Shaping a nanobody against an ArnR1-like winged helix-turn-helix protein

The target is an ArnR1-like winged helix-turn-helix protein from the Asgard group, possibly just one domain of it: MIDNGETIESLVDRLGRTKRLILIELTKGEAGYKKLSKKLRIGLDTIRSHIKTGKHSNSLNQLGLIQQEERGWSITESGEKVLEILRKNPEYSSFFFDTTSMEKEN

The starting binder is a nanobody of 116 residues: EVQLQASGGGLVQAGGSLRLSCAASRSGSVIYSWGWYRQAPGKQRELVASITGTTTTNYPDSVKGRFAISRDNAENTVYLQMNSLKPEDTAVYYCNTETFIGRNFWGQGTQVTVSS

Computed backbone of the complex, before any changes:
């Protein structure tokens, strides 16, 4: 359950582009701040704000959509519900498909 | 990368029930949907149940009302409850996952035989 008095659809509507892209990137595996910063081309302080500390809006962790692991951050059950909606959204669905996920070593 | 282990098949009399299980290995990838398919000798593989996201299920008419798919997130496992089994349900049953990035993985299958 995301929040008393708020639907998942309403919560998704409040998530900005950066938070949405971070969630989508985390579907590809646990990631820490450095990996997310590099992949999304967003500064480390901005990434930390969206993930954990919050600044102008609640962070993904404060919203209960991600949780901290030893080597980064992972998606919670609530985060999966948000991602399900984003995968069906034509503006965001293509970001889930990683055309660069070819073999990384020989 | 996701490895699937299906189990629970066997021999059952018509009218009986079976419950299949499919456990997924940890891979770091987030699973978007689970499916159960079956293939009888000389026939094409067909979908018998799917669950997408947390709640959306789909069944073909041939099994609707008799089969039920469910998932257990804590065990990273999906189940297929098969009731009112008919000889026509005899097949190898396969589980499948699709990750959020669109990659598909298959289990090795488990034989279900329904005697008349």
């Amino acid at each position: 359950m995301i929040d008393n008095g708020e639907t998942i659809e309403s919560l998704v509507d409040r998530l900005g582009r950066t938070k949405r892209l971070i969630l989508i990137e985390l579907t590809k595996g646990e990631a820490g701040y450095k990996k997310l910063s590099k992949k999304l081309r967003i500064g480390l302080d901005t990434i930390r704000s969206h993930i954990k500390t919050g600044k102008h809006s609640n962070s993904l962790n404060q919203l209960g959509l991600i949780q901290q692991e030893e080597r980064g951050w992972s998606i919670t059950e609530s985060g999966e519900k948000v991602l399900e909606i984003l995968r069906k959204n034509p503006e965001y669905s293509s970001f889930f498909f990683d055309t660069t996920s070819m073999e990384k070593e020989n | 990368e996701v490895q699937l282990q299906a189990s629970g098949g066997g021999l059952v009399q018509a009218g009986g029930s079976l419950r299949l299980s499919c456990a997924a290995s940890r891979s770091g990838s987030v699973i978007y949907s689970w499916g159960w398919y079956r293939q009888a000798p000389g026939k094409q593989r067909e979908l018998v149940a799917s669950i997408t996201g947390t709640t959306t299920t789909n069944y073909p008419d041939s099994v609707k009302g008799r089969f039920a798919i469910s998932r257990d997130n804590a065990e990273n496992t999906v189940y297929l409850q098969m009731n009112s089994l008919k000889p026509e349900d005899t097949a190898v049953y396969y589980c499948n996952t699709e990750t959020f990035i669109g990659r598909n993985f298959w289990g090795q299958g488990t034989q279900v035989t329904v005697s008349s």

The site centers on a charged helical stretch of the target that includes Glu80, Lys81, Glu84 and Arg87, with Thr27 and Phe96 nearby. At the start, the nanobody's Arg71 forms a salt bridge with target Glu80 and its Glu98 forms one with target Arg87, while its CDR3 loop rests against Thr27 and Phe96. Nanobody residues are numbered straight along the chain, without an antibody scheme. All structures and changes in binding here are computed, and none is measured. Each design is compared with the working design, the best one up to that point.

We begin with G102A in CDR3, where the glycine only grazes target Arg87 and Phe97. The design ranks lower, and the change is dropped. The model finds no reliable placement for the nanobody. Glycine allows backbone shapes that alanine does not, and the loop may need one here.

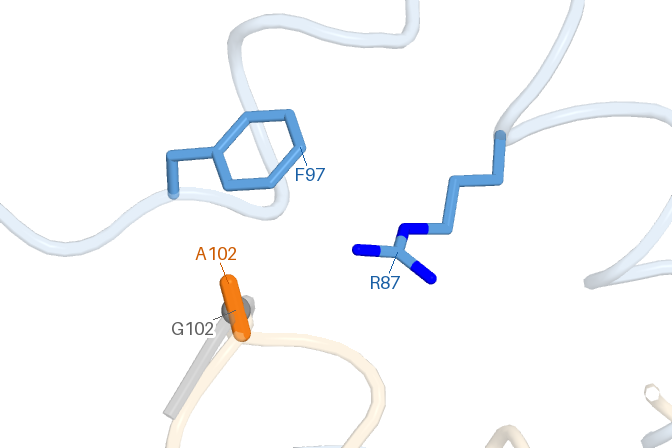
G102A near target Arg87 and Phe97, with the old side chain in gray, the new one in orange and target residues in blue. The close-ups each come from a single predicted structure, whose polar contacts are dashed; the text counts only contacts that most of the models share.

G53L puts leucine in CDR2, at a glycine that lightly touches target Glu84. This design is predicted to bind far worse and is set aside. Its binding position is uncertain, possibly because a leucine is too bulky to fit against the helix.

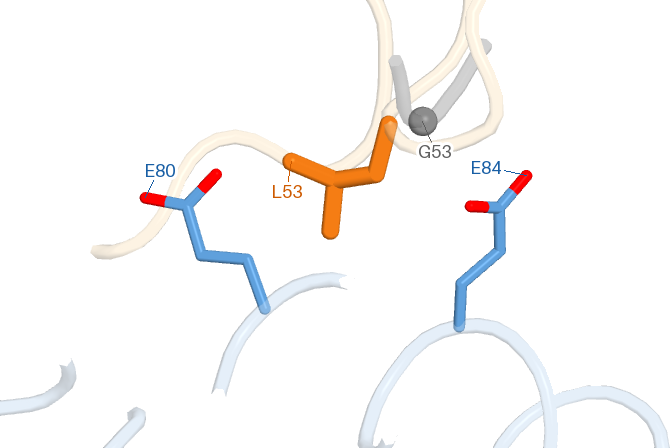
G53L laid onto the working design's pose, beside target Glu80 and Glu84.

In CDR1, G28R replaces a glycine whose backbone forms a hydrogen bond with the backbone of target Gly29. The predicted effect is about neutral, so glycine stays. Arginine makes the same bond, which needs no side chain, and seems to add little else.

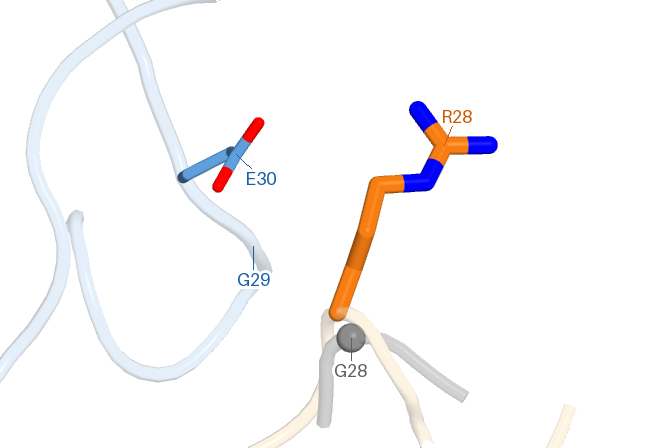
G28R next to target Gly29 and Glu30.

I101S swaps a hydrophobic CDR3 residue, which lies against target Lys28 and Phe96, for a small polar one. The design is predicted to bind better and becomes the working design. Ser101 only skims target Phe96 and Phe97, so the contacts do not explain the gain. Perhaps the smaller residue lets the loop settle more easily.

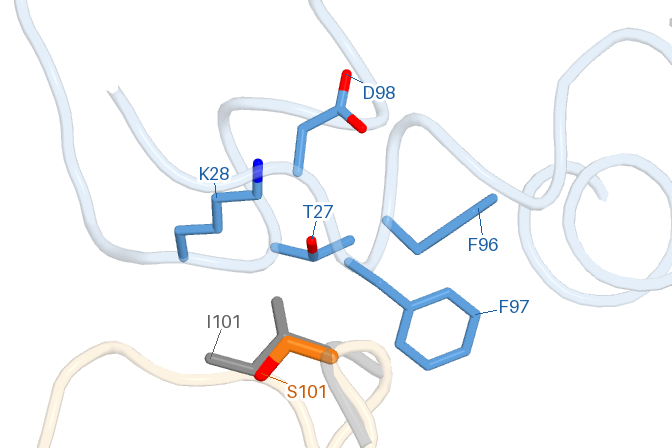
I101S among target Thr27, Lys28, Phe96, Phe97 and Asp98.

G53A adds a single methyl group to the CDR2 glycine that brushes target Glu84. The change is predicted to be advantageous and is carried forward with Ser101. Ala53 nestles against target Glu80 and Lys81, and its backbone donates a hydrogen bond to Glu84. Elsewhere on the nanobody, Thr52 now touches and hydrogen bonds to Glu84, and framework Asn73 bonds to target Glu77. A methyl group probably fills a space too small for leucine and steadies the loop on the helix.

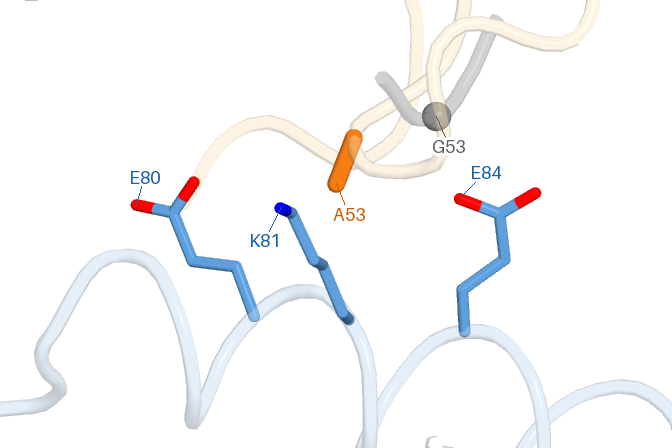
G53A against target Glu80, Lys81 and Glu84.

G28R is now tried in this new setting, where the nanobody's Gly28 has only faint contact with target Thr27, Lys28 and Gly29. This time the design ranks higher, and Arg28 joins the working design. The backbone hydrogen bond to target Gly29 is back. That may be why the outcome differs: earlier, glycine already made the bond and there was nothing to recover.

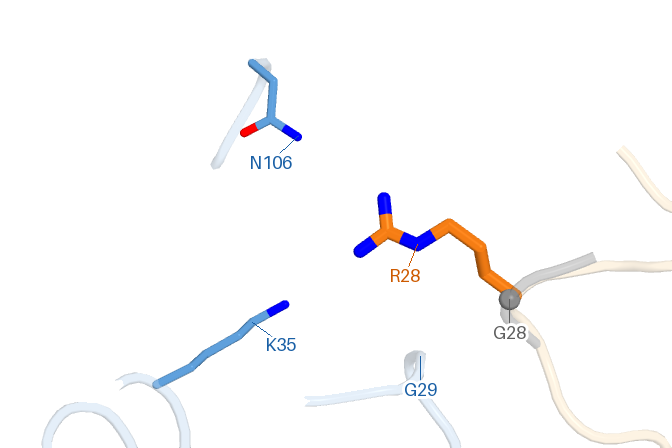
G28R with target Gly29, Lys35 and Asn106.

F100V shrinks a CDR3 residue with a broad footprint. Phe100 presses on target Thr27, Leu83, Glu84, Arg87 and Phe96, and its backbone hydrogen bonds to Arg87. By the model, the valine design is more likely to bind, and it takes over as the working design. Val100 keeps Thr27, Phe96 and the backbone bond. The nanobody's Tyr32 gains contact with target Lys88, while its Val30 loses contact with Glu80. These shifts suggest that a compact side chain lets the nanobody sit more comfortably, even though the residue itself covers less surface.

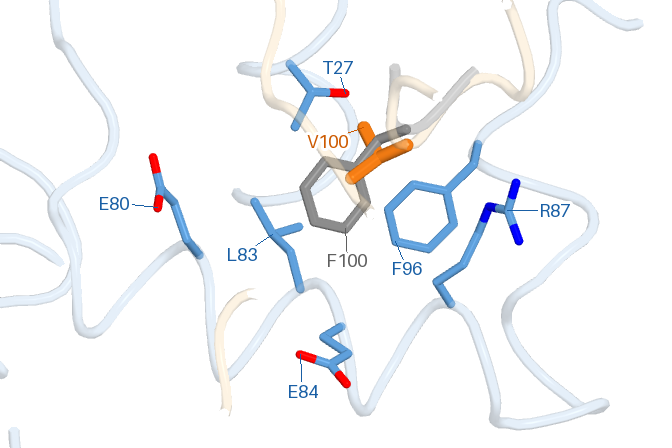
F100V surrounded by target Thr27, Glu80, Leu83, Glu84, Arg87 and Phe96.

One position earlier in CDR3, T99D brings a negative charge to a threonine that hardly reaches target Arg87. The predicted effect is strongly negative, and threonine is kept. No dependable complex emerges. With so little direct contact to lose, the cause may lie within the nanobody, where the branched threonine could help hold the loop's shape.

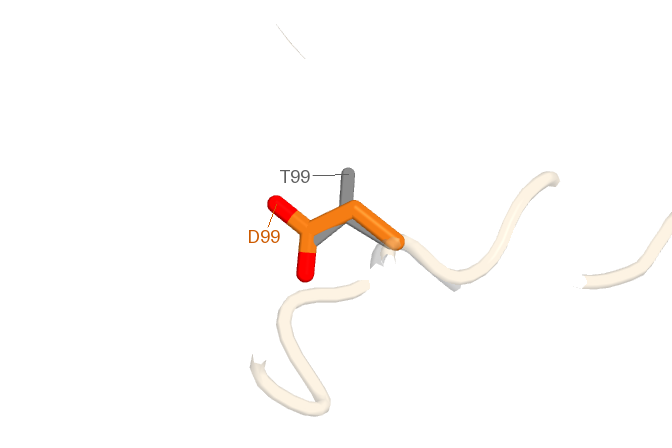
T99D laid onto the working design's pose, with no target residue close enough to draw.

S101N enlarges the serine that sits at the edge of target Phe96 and Phe97. The design ranks far lower and is discarded. The model cannot place it with confidence. Size alone is a poor explanation, since the starting design accommodates isoleucine here. Asparagine's amide may be ill suited to the aromatic surroundings, or it may favor a different loop shape.

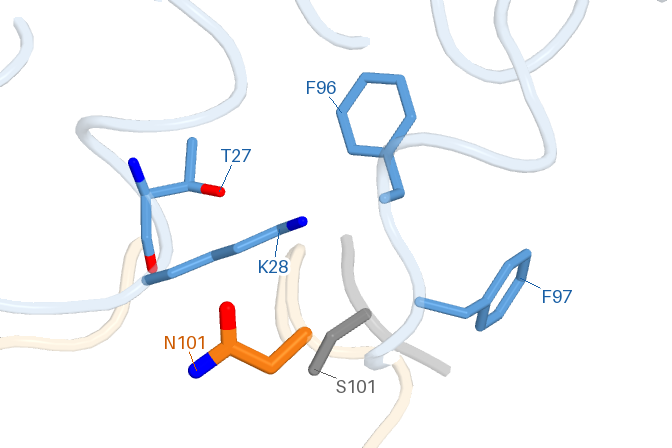
S101N laid onto the working design's pose, near target Thr27, Lys28, Phe96 and Phe97.

E98Q removes the charge from the CDR3 glutamate that forms a salt bridge with target Arg87, while keeping nearly the same shape. It is predicted to bind worse, so Glu98 remains. Glutamine makes only glancing contact with Arg87. A new salt bridge appears between the nanobody's Arg103 and the target's Glu103, but it apparently cannot make up for the lost one.

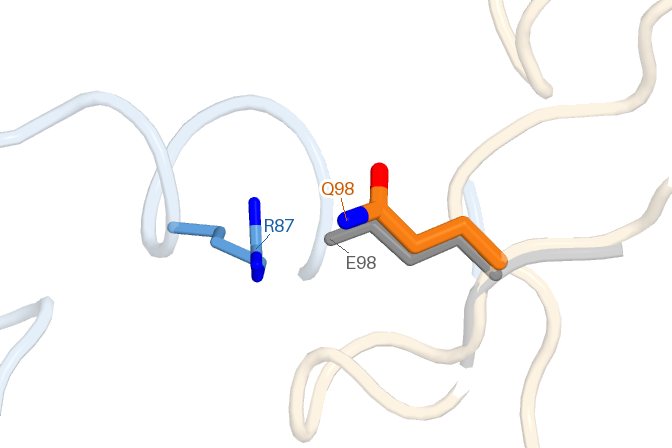
E98Q opposite target Arg87.

Back in CDR2, T52H replaces a threonine that both rests on target Glu84 and hydrogen bonds to it. The predicted effect is negative, and the change is not kept. Histidine still touches Glu84 but loses the bond. Its ring probably cannot put a donor where the short threonine holds its hydroxyl.

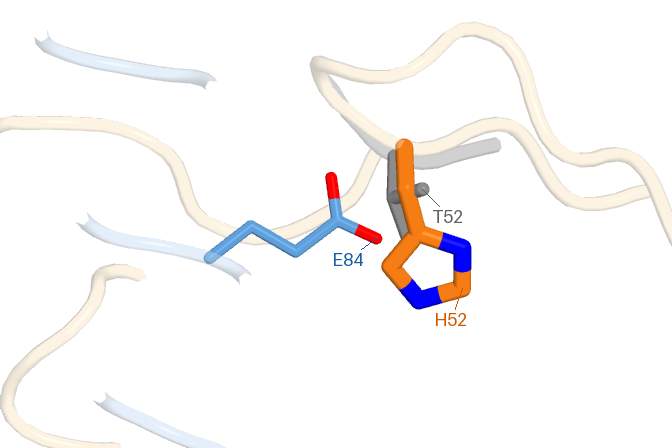
T52H beside target Glu84.

Y32E changes the CDR1 tyrosine that lies across target Glu84, Arg87 and Lys88. This is predicted to be very damaging, and the working design keeps its tyrosine. The variant has no well-defined position on the target. Although Arg87 and Lys88 might seem to invite an acid, glutamate gives up the flat ring and brings a like charge close to Glu84, and either could be costly.

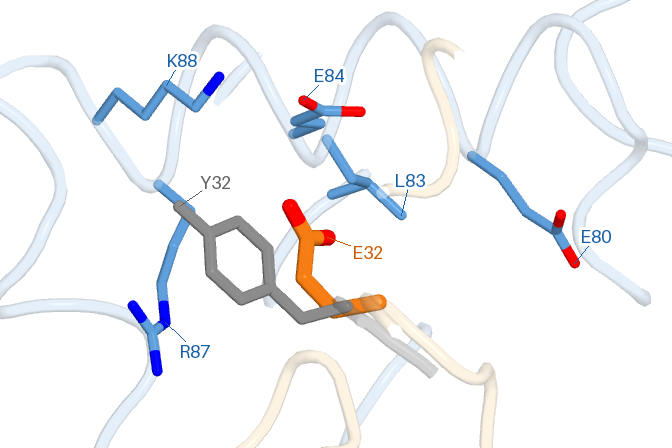
Y32E laid onto the working design's pose, near target Glu80, Leu83, Glu84, Arg87 and Lys88.

V100L lengthens the valine that touches target Thr27 and Phe96 and bonds through its backbone to Arg87. The model makes this design less likely to bind, so valine stays. Leucine keeps those interactions and also reaches target Leu83 and Arg87, and the nanobody's Val30 meets Glu80 again. This resembles the arrangement with phenylalanine, which also ranks below valine. The position seems to prefer a short, branched side chain to wider coverage.

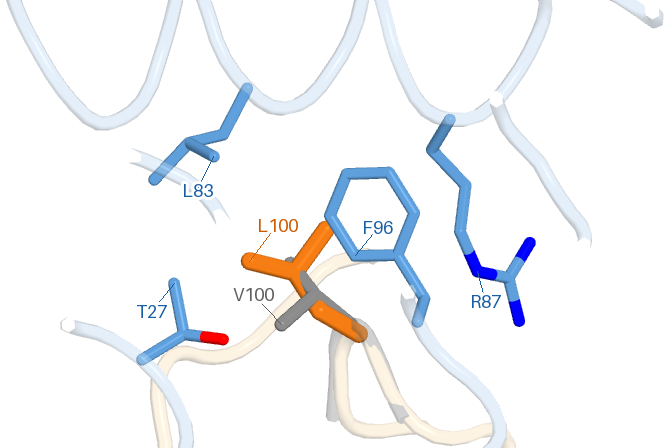
V100L among target Thr27, Leu83, Arg87 and Phe96.

Y32W offers a larger aromatic ring in place of the tyrosine spanning target Glu84, Arg87 and Lys88. The design is predicted to bind much worse and is left behind. Here too the model gives no trustworthy complex. With both glutamate and tryptophan faring badly, the fit probably depends on tyrosine's particular size and shape, and perhaps its hydroxyl.

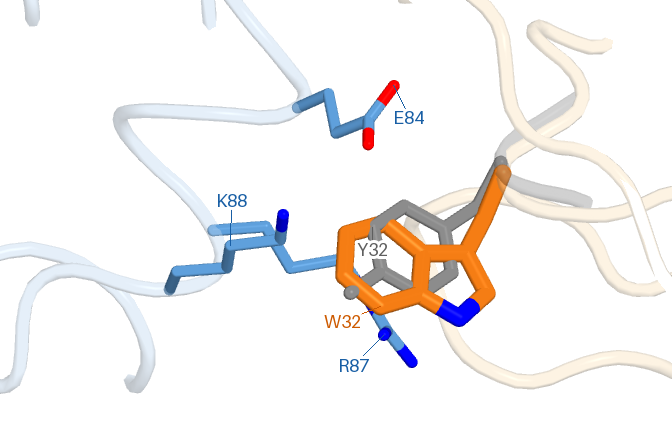
Y32W near target Glu84, Arg87 and Lys88.

T54R alters a CDR2 threonine that contacts target Lys81 and Glu84 and hydrogen bonds to Glu84 through both backbone and side chain. It ranks far below the working design, which keeps Thr54. No convincing binding position is found. Arginine could in principle pair with Glu84, but it removes a well-placed hydroxyl and puts a long, positive side chain near Lys81.

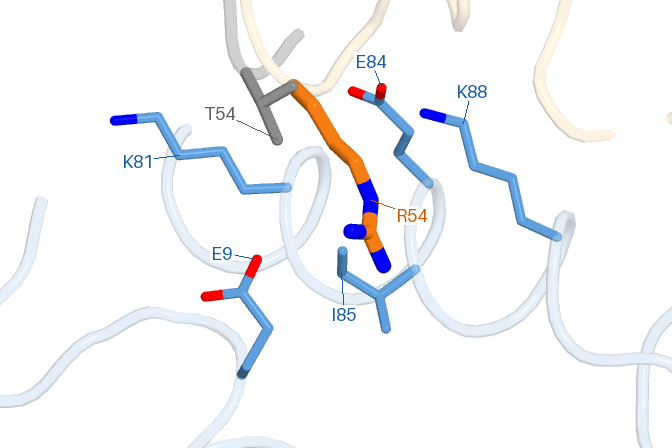
T54R laid onto the working design's pose, with target Glu9, Lys81, Glu84, Ile85 and Lys88.

A53G takes away the methyl group that sits against target Glu80 and Lys81, at a residue whose backbone bonds to Glu84. The predicted effect is large and negative, so alanine is retained. The model can no longer settle on a complex, although it could with glycine in the starting design. The interface as it now stands appears to rely on alanine to seat CDR2.

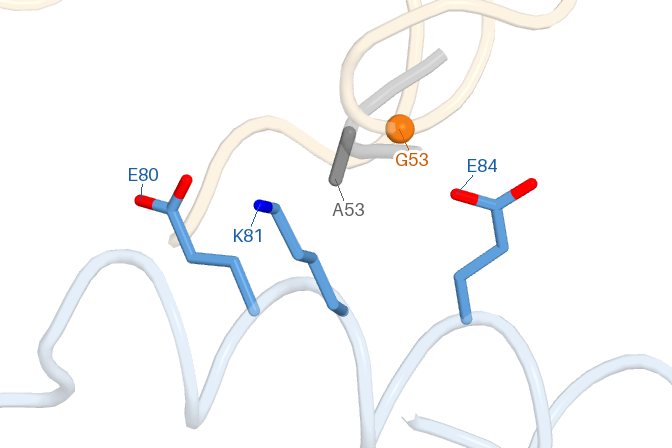
A53G laid onto the working design's pose, facing target Glu80, Lys81 and Glu84.

The best design overall carries G28R+G53A+F100V+I101S. It ranks far higher than the start, and its interface is predicted with confidence. Its sequence is: EVQLQASGGGLVQAGGSLRLSCAASRSRSVIYSWGWYRQAPGKQRELVASITATTTTNYPDSVKGRFAISRDNAENTVYLQMNSLKPEDTAVYYCNTETVSGRNFWGQGTQVTVSS

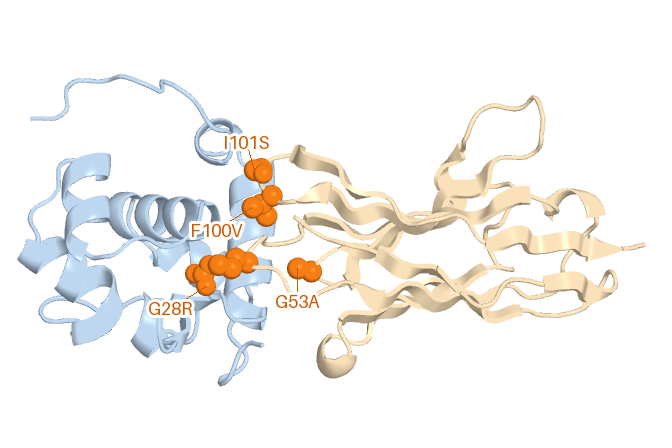
The whole final complex, with the target in pale blue, the nanobody in pale orange and the side chains that differ from the start as orange spheres.

Against this target, the predictions favor small residues that fit closely along the charged helix. Target Glu84 is the hub for hydrogen bonds, which come from the nanobody's Thr52, Ala53 and Thr54. The threonines are preferred to the larger residues tried, and position 53 does best with alanine, between too little in glycine and too much in leucine. Target Arg87 is best met by a negative charge at nanobody position 98 and a backbone bond from position 100, with Tyr32 lying over Glu84, Arg87 and Lys88. The patch at target Thr27 and Phe96 favors valine at position 100, with serine next to it at 101.

Around this core in the final model, the nanobody's Arg28 rests on target Glu30 and its Val30 on Thr27 and Ile75, while framework Arg71 and Asn73 pair with Glu80 and Glu77. Of these, only position 28 is varied, and its predicted benefit depends on the rest of the design. The predictions argue against adding bulk just to gain contacts, and against trading Tyr32 or Thr54 for a charge because an opposite charge lies nearby. They also favor leaving Thr99 and Gly102 alone and avoiding asparagine at 101, since even CDR3 residues that scarcely meet the target can matter for predicted binding.